Substitutions in a minibinder against the molybdopterin synthase sulfur carrier subunit

The surface in question lies on the bacterial molybdopterin synthase sulfur carrier subunit and takes in strands, neighboring loops, a bit of helix and the C-terminal tail. A helical minibinder of 94 residues covers it. All structures and changes in binding here come from computation, not experiment.

Target sequence: MPSHRVLLFATLRDLAGQESVNVHLPAEATVGQLRRALAEQYPALTPYLDTAIIAVNHAFTTDDTPIHPEDEIAAFPPVSGG

Starting binder: MEELIKELREMVDKLDTPERIEALKELIRLMRELRKELAKKYPYEEVKPFLIEIGDFIEIFAYLLKYPDSEAGIKRIKRVMRNFLSKLEAFINQ

The predicted pose of the binder on its target:
């Protein structure tokens, strides 16, 4: 199963203790599937991933956006809480 | 502090206009100033969540400046920033 590299920014980086993580997904997956796989493979991030802001190839996205193993994926914390 | 929040709201309103790049630069400057003022005026424990969120926003705005042609997600960024500012105003005015 292909590996998708996800760059982690701000609080997500701090929670994971890493600047990036690798997520295993089918080669033709969506941002929504990526969120779920991140939560499963990196549980420390789970509280933030439903609402995390995801960029693919430098453009912010919706959950329906397709992703591929060669895409640059960046995740930002939701910044909504309080 | 209310003047900073007013200026921040004005810059947020410009994120979906031709002034987006300058607004992002101003947002970063104003957010850094806001962080300093909050840390100076309030005990750390009272404002820690706000200080963390300000840092998060600064990284988001810097990313958007690095890739200025991307307009996807601007609506979401405006919404979460407005929610943040409203929560901060409520805190300051209690």
């Amino acid at each position: 199963m292909p590996s998708h590299r996800v760059l982690l920014f701000a609080t997500l980086r701090d929670l994971a203790g890493q600047e990036s993580v690798n997520v295993h997904l089918p080669a033709e997956a969506t941002v929504g599937q990526l969120r779920r796989a991140l939560a499963e493979q990196y549980p420390a991030l789970t509280p933030y991933l439903d609402t995390a802001i995801i960029a693919v190839n430098h453009a912010f996205t919706t959950d329906d956006t397709p992703i591929h193993p060669e895409d640059e994926i960046a995740a930002f914390p939701p910044v909504s809480g309080g | 502090m209310e003047e900073l929040i007013k200026e921040l709201r004005e810059m947020v309103d410009k994120l979906d206009t031709p002034e987006r790049i300058e607004a992002l630069k101003e947002l970063i400057r104003l957010m850094r100033e806001l962080r300093k003022e909050l840390a100076k005026k309030y005990p750390y424990e009272e404002v820690k969540p706000f200080l963390i969120e300000i840092g998060d926003f600064i990284e988001i705005f810097a990313y958007l400046l690095k890739y200025p042609d991307s307009e996807a997600g601007i609506k979401r960024i405006k919404r979460v920033m407005r929610n943040f500012l409203s929560k901060l105003e409520a805190f300051i005015n209690q």

At the outset, the binder's helix 3 lays D56 and E59 near target A10, T11 and R13, and Y63 against a largely hydrophobic patch. Helix 4 reaches target A59, F60 and V79. Substitutions are always in the binder, and each mutant is compared with the working design, the best so far.

What does R76Y do in helix 4? It is predicted to bind far better. The arginine made a hydrogen bond to the backbone of target T51. The tyrosine instead lies against target I53, F60, V79 and G82 and bonds to the G82 backbone. Binder S70 and I77 lose contacts, but a ring that covers hydrophobic surface and also offers a hydroxyl seems to outweigh that. This mutant becomes the working design.

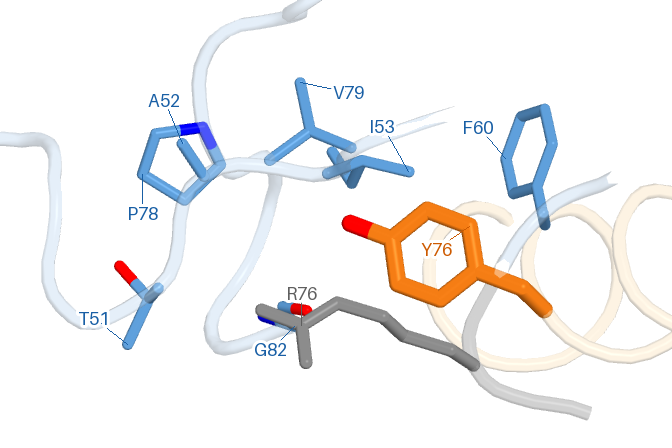
R76Y near target T51, I53, F60, V79 and G82, with the old side chain in gray, the new one in orange and target residues in blue. Dashes in these pictures mark polar contacts in a single prediction; a bond that most other predictions lack is treated as absent in the text.

How does E53Q+Y63H, in helix 3, compare? It ranks far worse, and no reliable binding arrangement emerges. Binder E53 had touched target V79 and hydrogen-bonded to S80, while Y63 covered target F9, A55, F60, A74 and F76. Glutamine removes a charge and histidine is smaller and more polar than tyrosine, so either could be responsible.

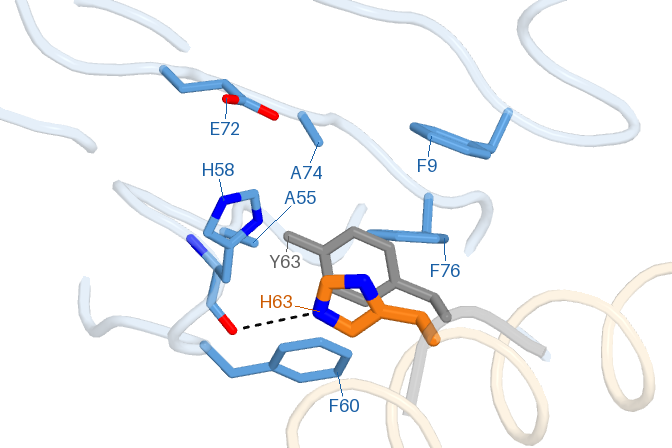
Y63H beside target F9, A55, F60, A74 and F76.

What about E59D+V80L, in helices 3 and 4? Binding is predicted to weaken greatly, and the binder's placement becomes uncertain. Its E59 had formed a salt bridge with target R13 and a hydrogen bond to the A10 backbone, which the shorter aspartate may struggle to reach. Leucine might also crowd target V79, where the valine rested.

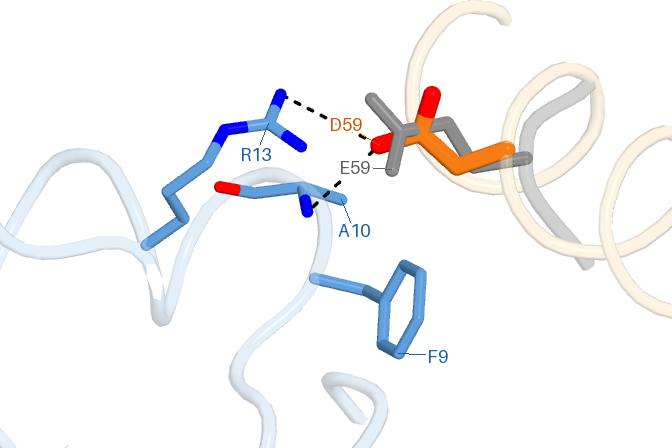
E59D with target F9, A10 and R13.

Does E53D+D56Q, in helix 3, help or hurt? It is expected to hurt badly. Binder D53 keeps the hydrogen bonds to target S80 but loses V79. Binder Q56 retains only target P77, giving up A10 and the aspartate's bonds to the side chain and backbone of T11. Binder I60 and Y76 also slip off target V79, suggesting a wider loosening.

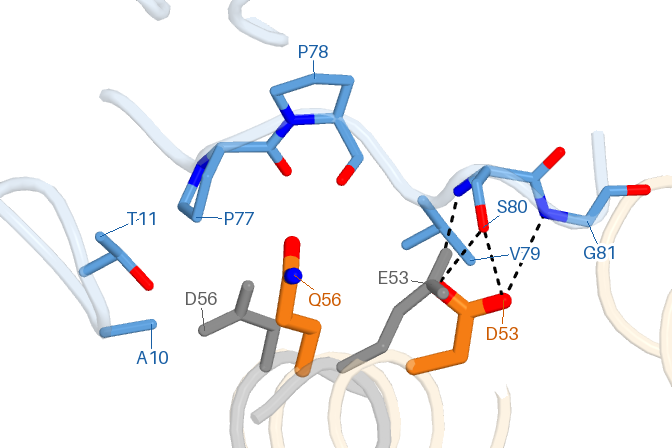
D56Q and E53D near target A10, T11, P77, V79 and S80.

How does the binder fare with D56A+A72N, in helices 3 and 4? It is predicted to bind worse. Alanine cannot make the aspartate's hydrogen bonds to target T11 and only grazes the nearby residues. The asparagine turns a faint contact with target F60 into a backbone hydrogen bond, and binder N83 and K87 reach the tail, but these gains apparently fail to cover the losses.

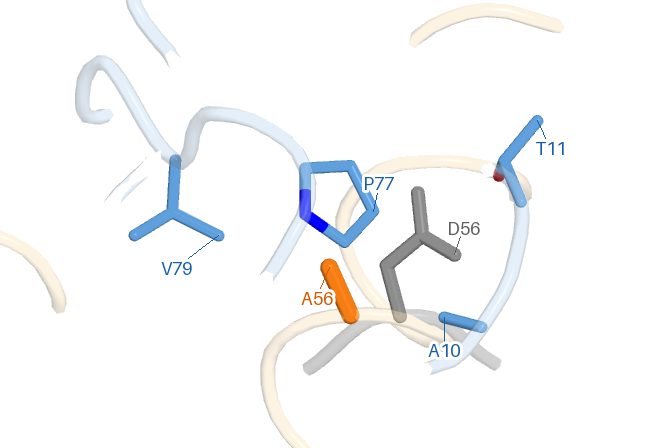
D56A with target A10, T11, P77 and V79.

What follows from I60M+F84M, in the same two helices? The mutant ranks far worse. Binder I60 had touched both F76 and V79 of the target, whereas methionine keeps only F76. Position 84 skims the tail before and after. A long, flexible side chain may suit position 60 poorly, though the pair does not isolate it.

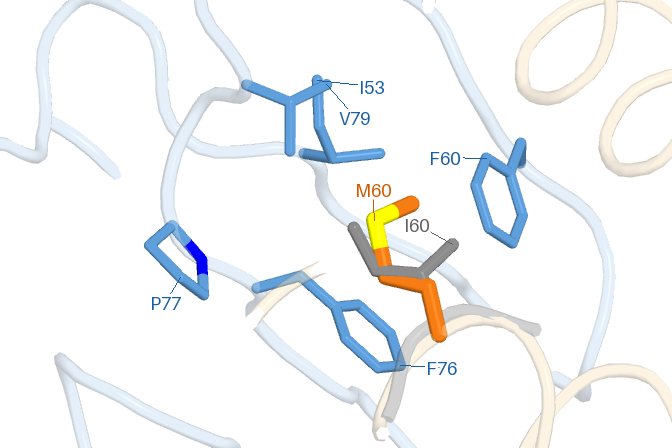
I60M among target I53, F60, F76, P77 and V79.

And E53H+F57L, both in helix 3? A large weakening of binding is predicted. Both new residues still touch target V79, but histidine makes neither of the glutamate's hydrogen bonds to target S80. Binder I60 and Y76 lose V79, and Y76 also loses target F60, so the two residues replaced may have helped position the tail for their neighbors.

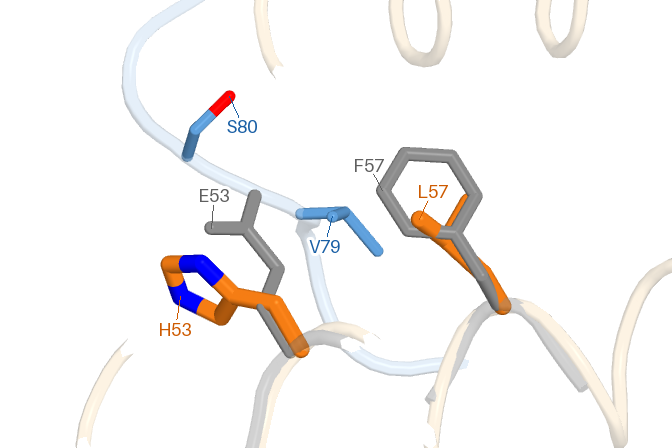
E53H and F57L next to target V79 and S80.

What happens with Y63M+Y76L, in helices 3 and 4? It is expected to hurt greatly, and no dependable complex is obtained. One tyrosine had covered the patch around target F9 and F76, and the other had linked target I53 and F60 to the tail. The replacements are hydrophobic but have neither ring nor hydroxyl, which suggests that greasiness alone is not enough at one or both sites.

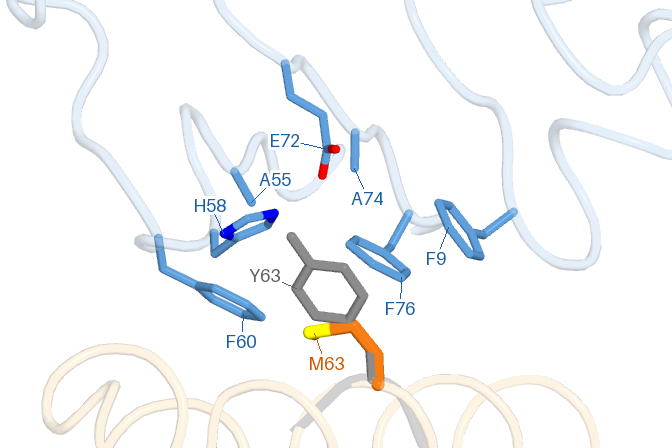
Y63M, laid onto the earlier design's pose, with target F9, A55, F60, A74 and F76.

Where does Y44I+E71I, again in helices 3 and 4, land? It ranks worse. Neither position holds a lasting contact with the target, before or after. Elsewhere, binder D56 loses its bond to the target T11 backbone and Y76 loses target F60 and V79, while I60, S70 and I77 gain contacts. The effect seems indirect, and the contacts do not reveal its cause.

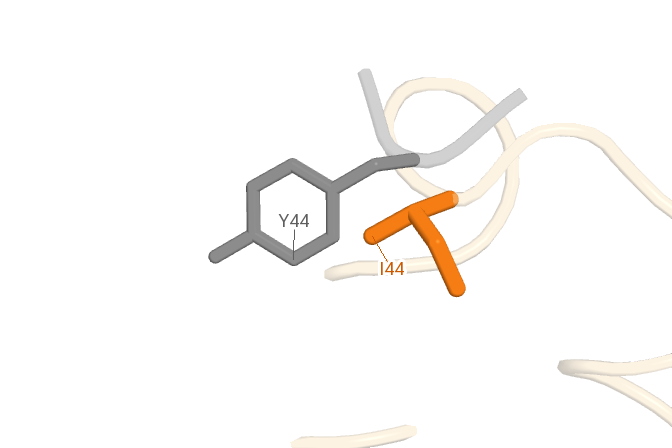
Y44I, with no target residue close enough to be drawn.

What does K40G+Y76F, in helices 2 and 4, bring? This mutant is predicted to bind far worse. Position 40 stays clear of the target. Without the hydroxyl, the ring at binder position 76 loses the bond to target G82 and touches only I53. That bond may hold the tail against the ring, although glycine could also destabilize helix 2.

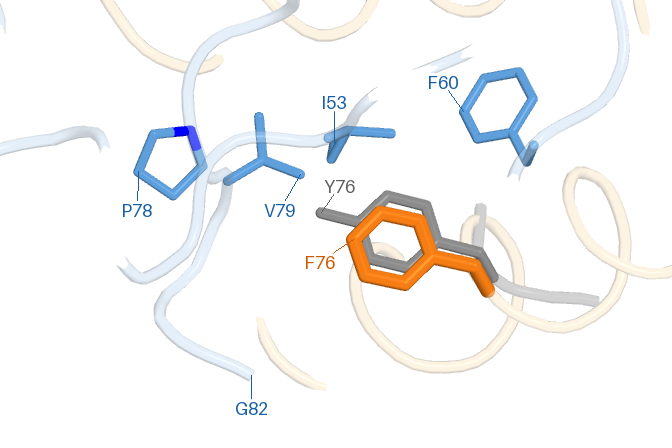
Y76F near target I53, F60, V79 and G82.

How does S70D+S86N, in the loop before helix 4 and in that helix, turn out? It is predicted to strengthen binding. The serine only brushed target H58, A59 and F60, whereas the aspartate sits against A59 and hydrogen-bonds to the F60 backbone, a natural use for a carboxylate. Position 86 has no stable target contact in either form, so D70 is the likelier cause. Both substitutions join the working design.

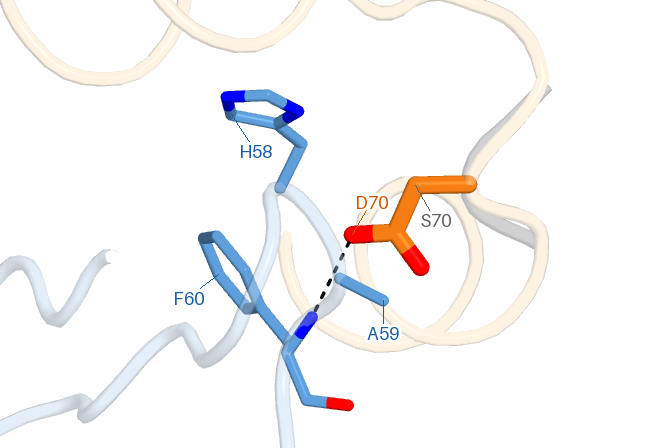
S70D beside target H58, A59 and F60.

What is the effect of I60Y+Y63R in helix 3? It ranks far worse, with no trustworthy placement of the binder. Tyrosine may be too bulky where isoleucine met target F76 and V79. Arginine would bring a charge to the mostly nonpolar patch that binder Y63 covered.

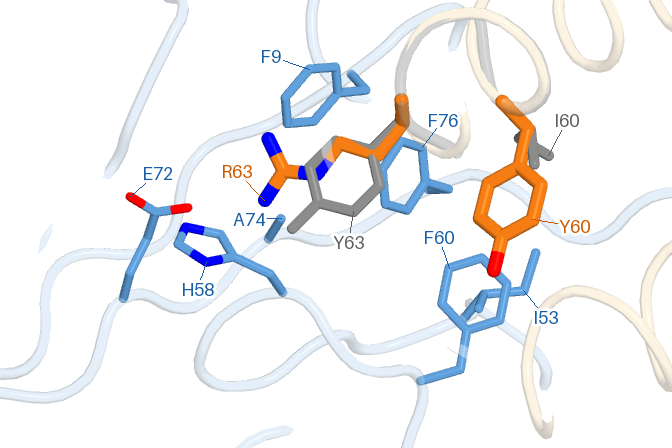
Y63R and I60Y, laid onto the earlier design's pose, with target F9, I53, F60, A74 and F76.

What comes of A62E+V80G, in helices 3 and 4? It is expected to help. Position 62 has no consistent target contact, and glycine gives up most of the valine's contact with target V79. Yet binder Y76 now bonds to the target V79 backbone, R79 meets target G82, and N83 bonds to the target S80 backbone. Removing the side chain may let the tail settle closer to helix 4. Binder Y63 loses target H58 and L64 loses target F60, but the pair is carried forward.

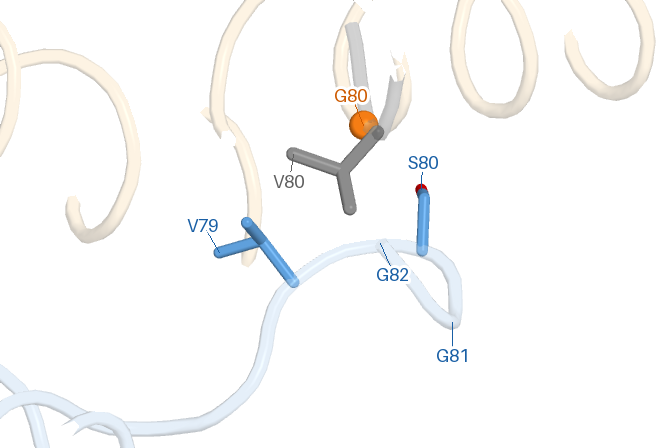
V80G with target V79, S80, G81 and G82.

What of I60T+Y63L in helix 3? Predicted binding is far weaker. The binder docks differently, with threonine keeping target F76 but losing V79. Leucine meets target A10, F76 and P77, abandoning F9, A55, F60 and A74. It probably cannot span the tyrosine's patch, and threonine adds polarity to a hydrophobic spot.

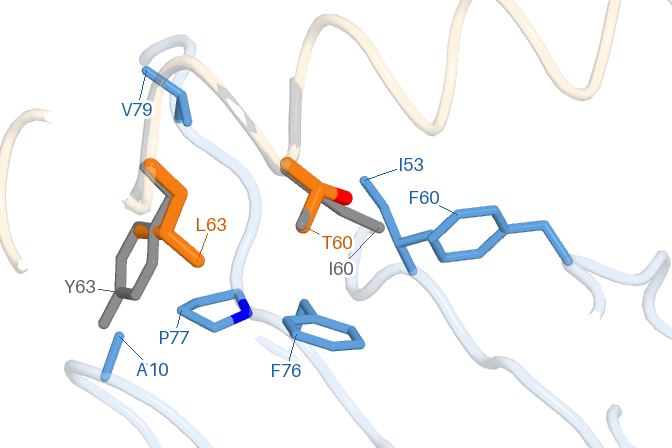
Y63L and I60T, with the old binder laid onto the new pose, near target A10, F76, P77 and V79.

What does F84L do alone in helix 4? It ranks about the same, and the working design stays as it is. The phenylalanine had only a glancing contact with target S80 and the leucine has no steady one, so this ring appears to contribute little.

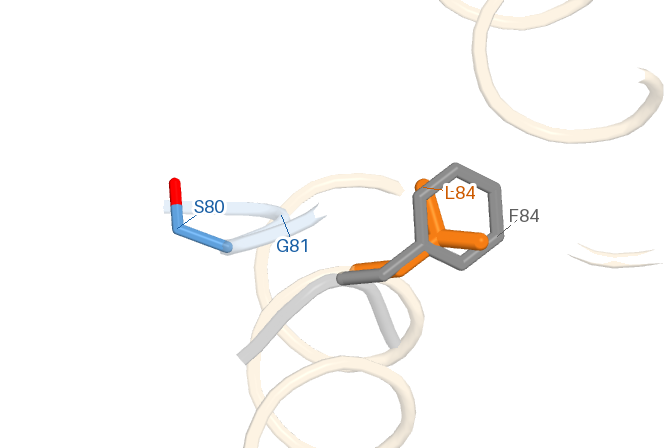
F84L near target S80 and G81.

How does D56V+Y76S, in helices 3 and 4, perform? It is predicted to bind far worse. Valine touches target P77 and V79 but cannot replace the aspartate's bonds to T11. Serine keeps only target F60 of the tyrosine's partners, and binder I60 and R79 lose the tail too. Both ends of the interface are probably loosened.

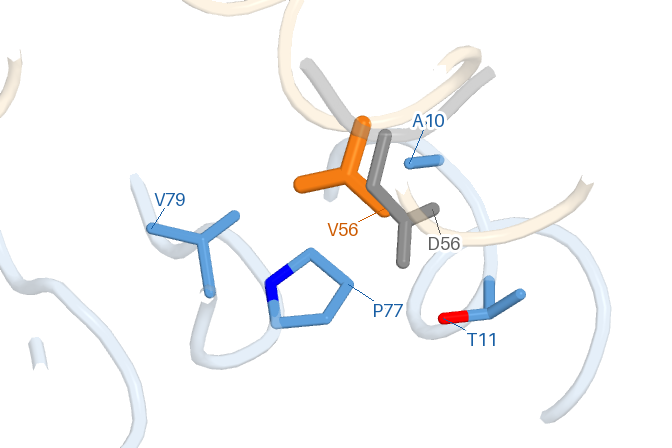
D56V with target A10, T11, P77 and V79.

What does I60V+F61L do in helix 3? It ranks better and becomes the working design. Valine keeps target F76 and trades V79 for target F60, while position 61 makes no sustained target contact. Binder Y63 regains target H58 and L64 regains target F60, though E53 loses target V79 and Y63 loses target F60. A smaller, still nonpolar side chain may let the helix seat better, but F61L could contribute from within the binder.

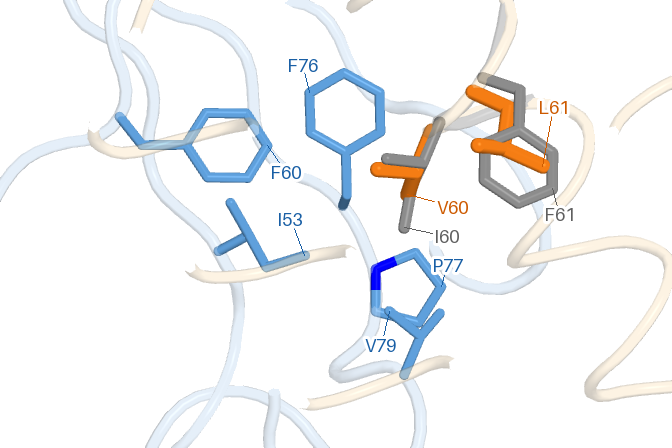
I60V and F61L with target I53, F60, F76, P77 and V79.

The best design overall thus carries R76Y+S70D+S86N+A62E+V80G+I60V+F61L. It is predicted to bind far better than the starting binder, and its interface is modelled with confidence.

Final binder: MEELIKELREMVDKLDTPERIEALKELIRLMRELRKELAKKYPYEEVKPFLIEIGDFIEVLEYLLKYPDDEAGIKYIKRGMRNFLNKLEAFINQ

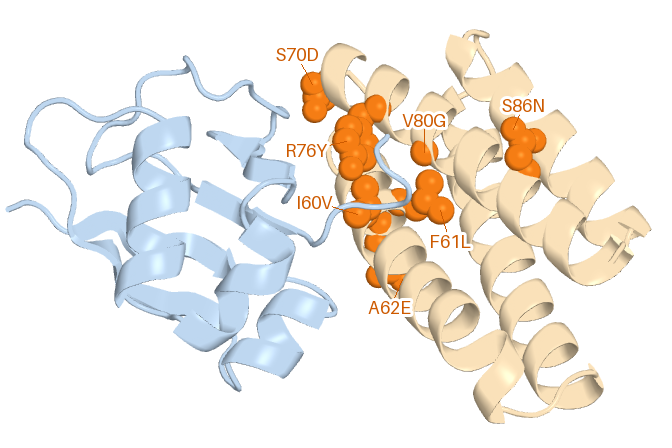
The whole final complex, with the target in pale blue, the binder in pale orange and side chains that differ from the start as orange spheres.

For this target, the predictions favor two binder tyrosines: Y63 on the patch of target F9, A55, A74 and F76, and Y76 joining target I53 and F60 to the tail with its ring and hydroxyl. Around them they favor acidic binder residues that reach polar partners: E53 for target S80, D56 for T11, E59 for R13 and the A10 backbone, and D70 for the F60 backbone. Binder position 60 appears to suit a compact, branched hydrophobic residue, and position 80 a glycine that leaves room for the tail.

The predictions argue against replacing either tyrosine, altering the length or charge of E53, D56 or E59, putting long, bulky or polar residues at position 60, and adding bulk at position 80. Only R76Y and F84L were tried alone, so most of these preferences are inferred from pairs.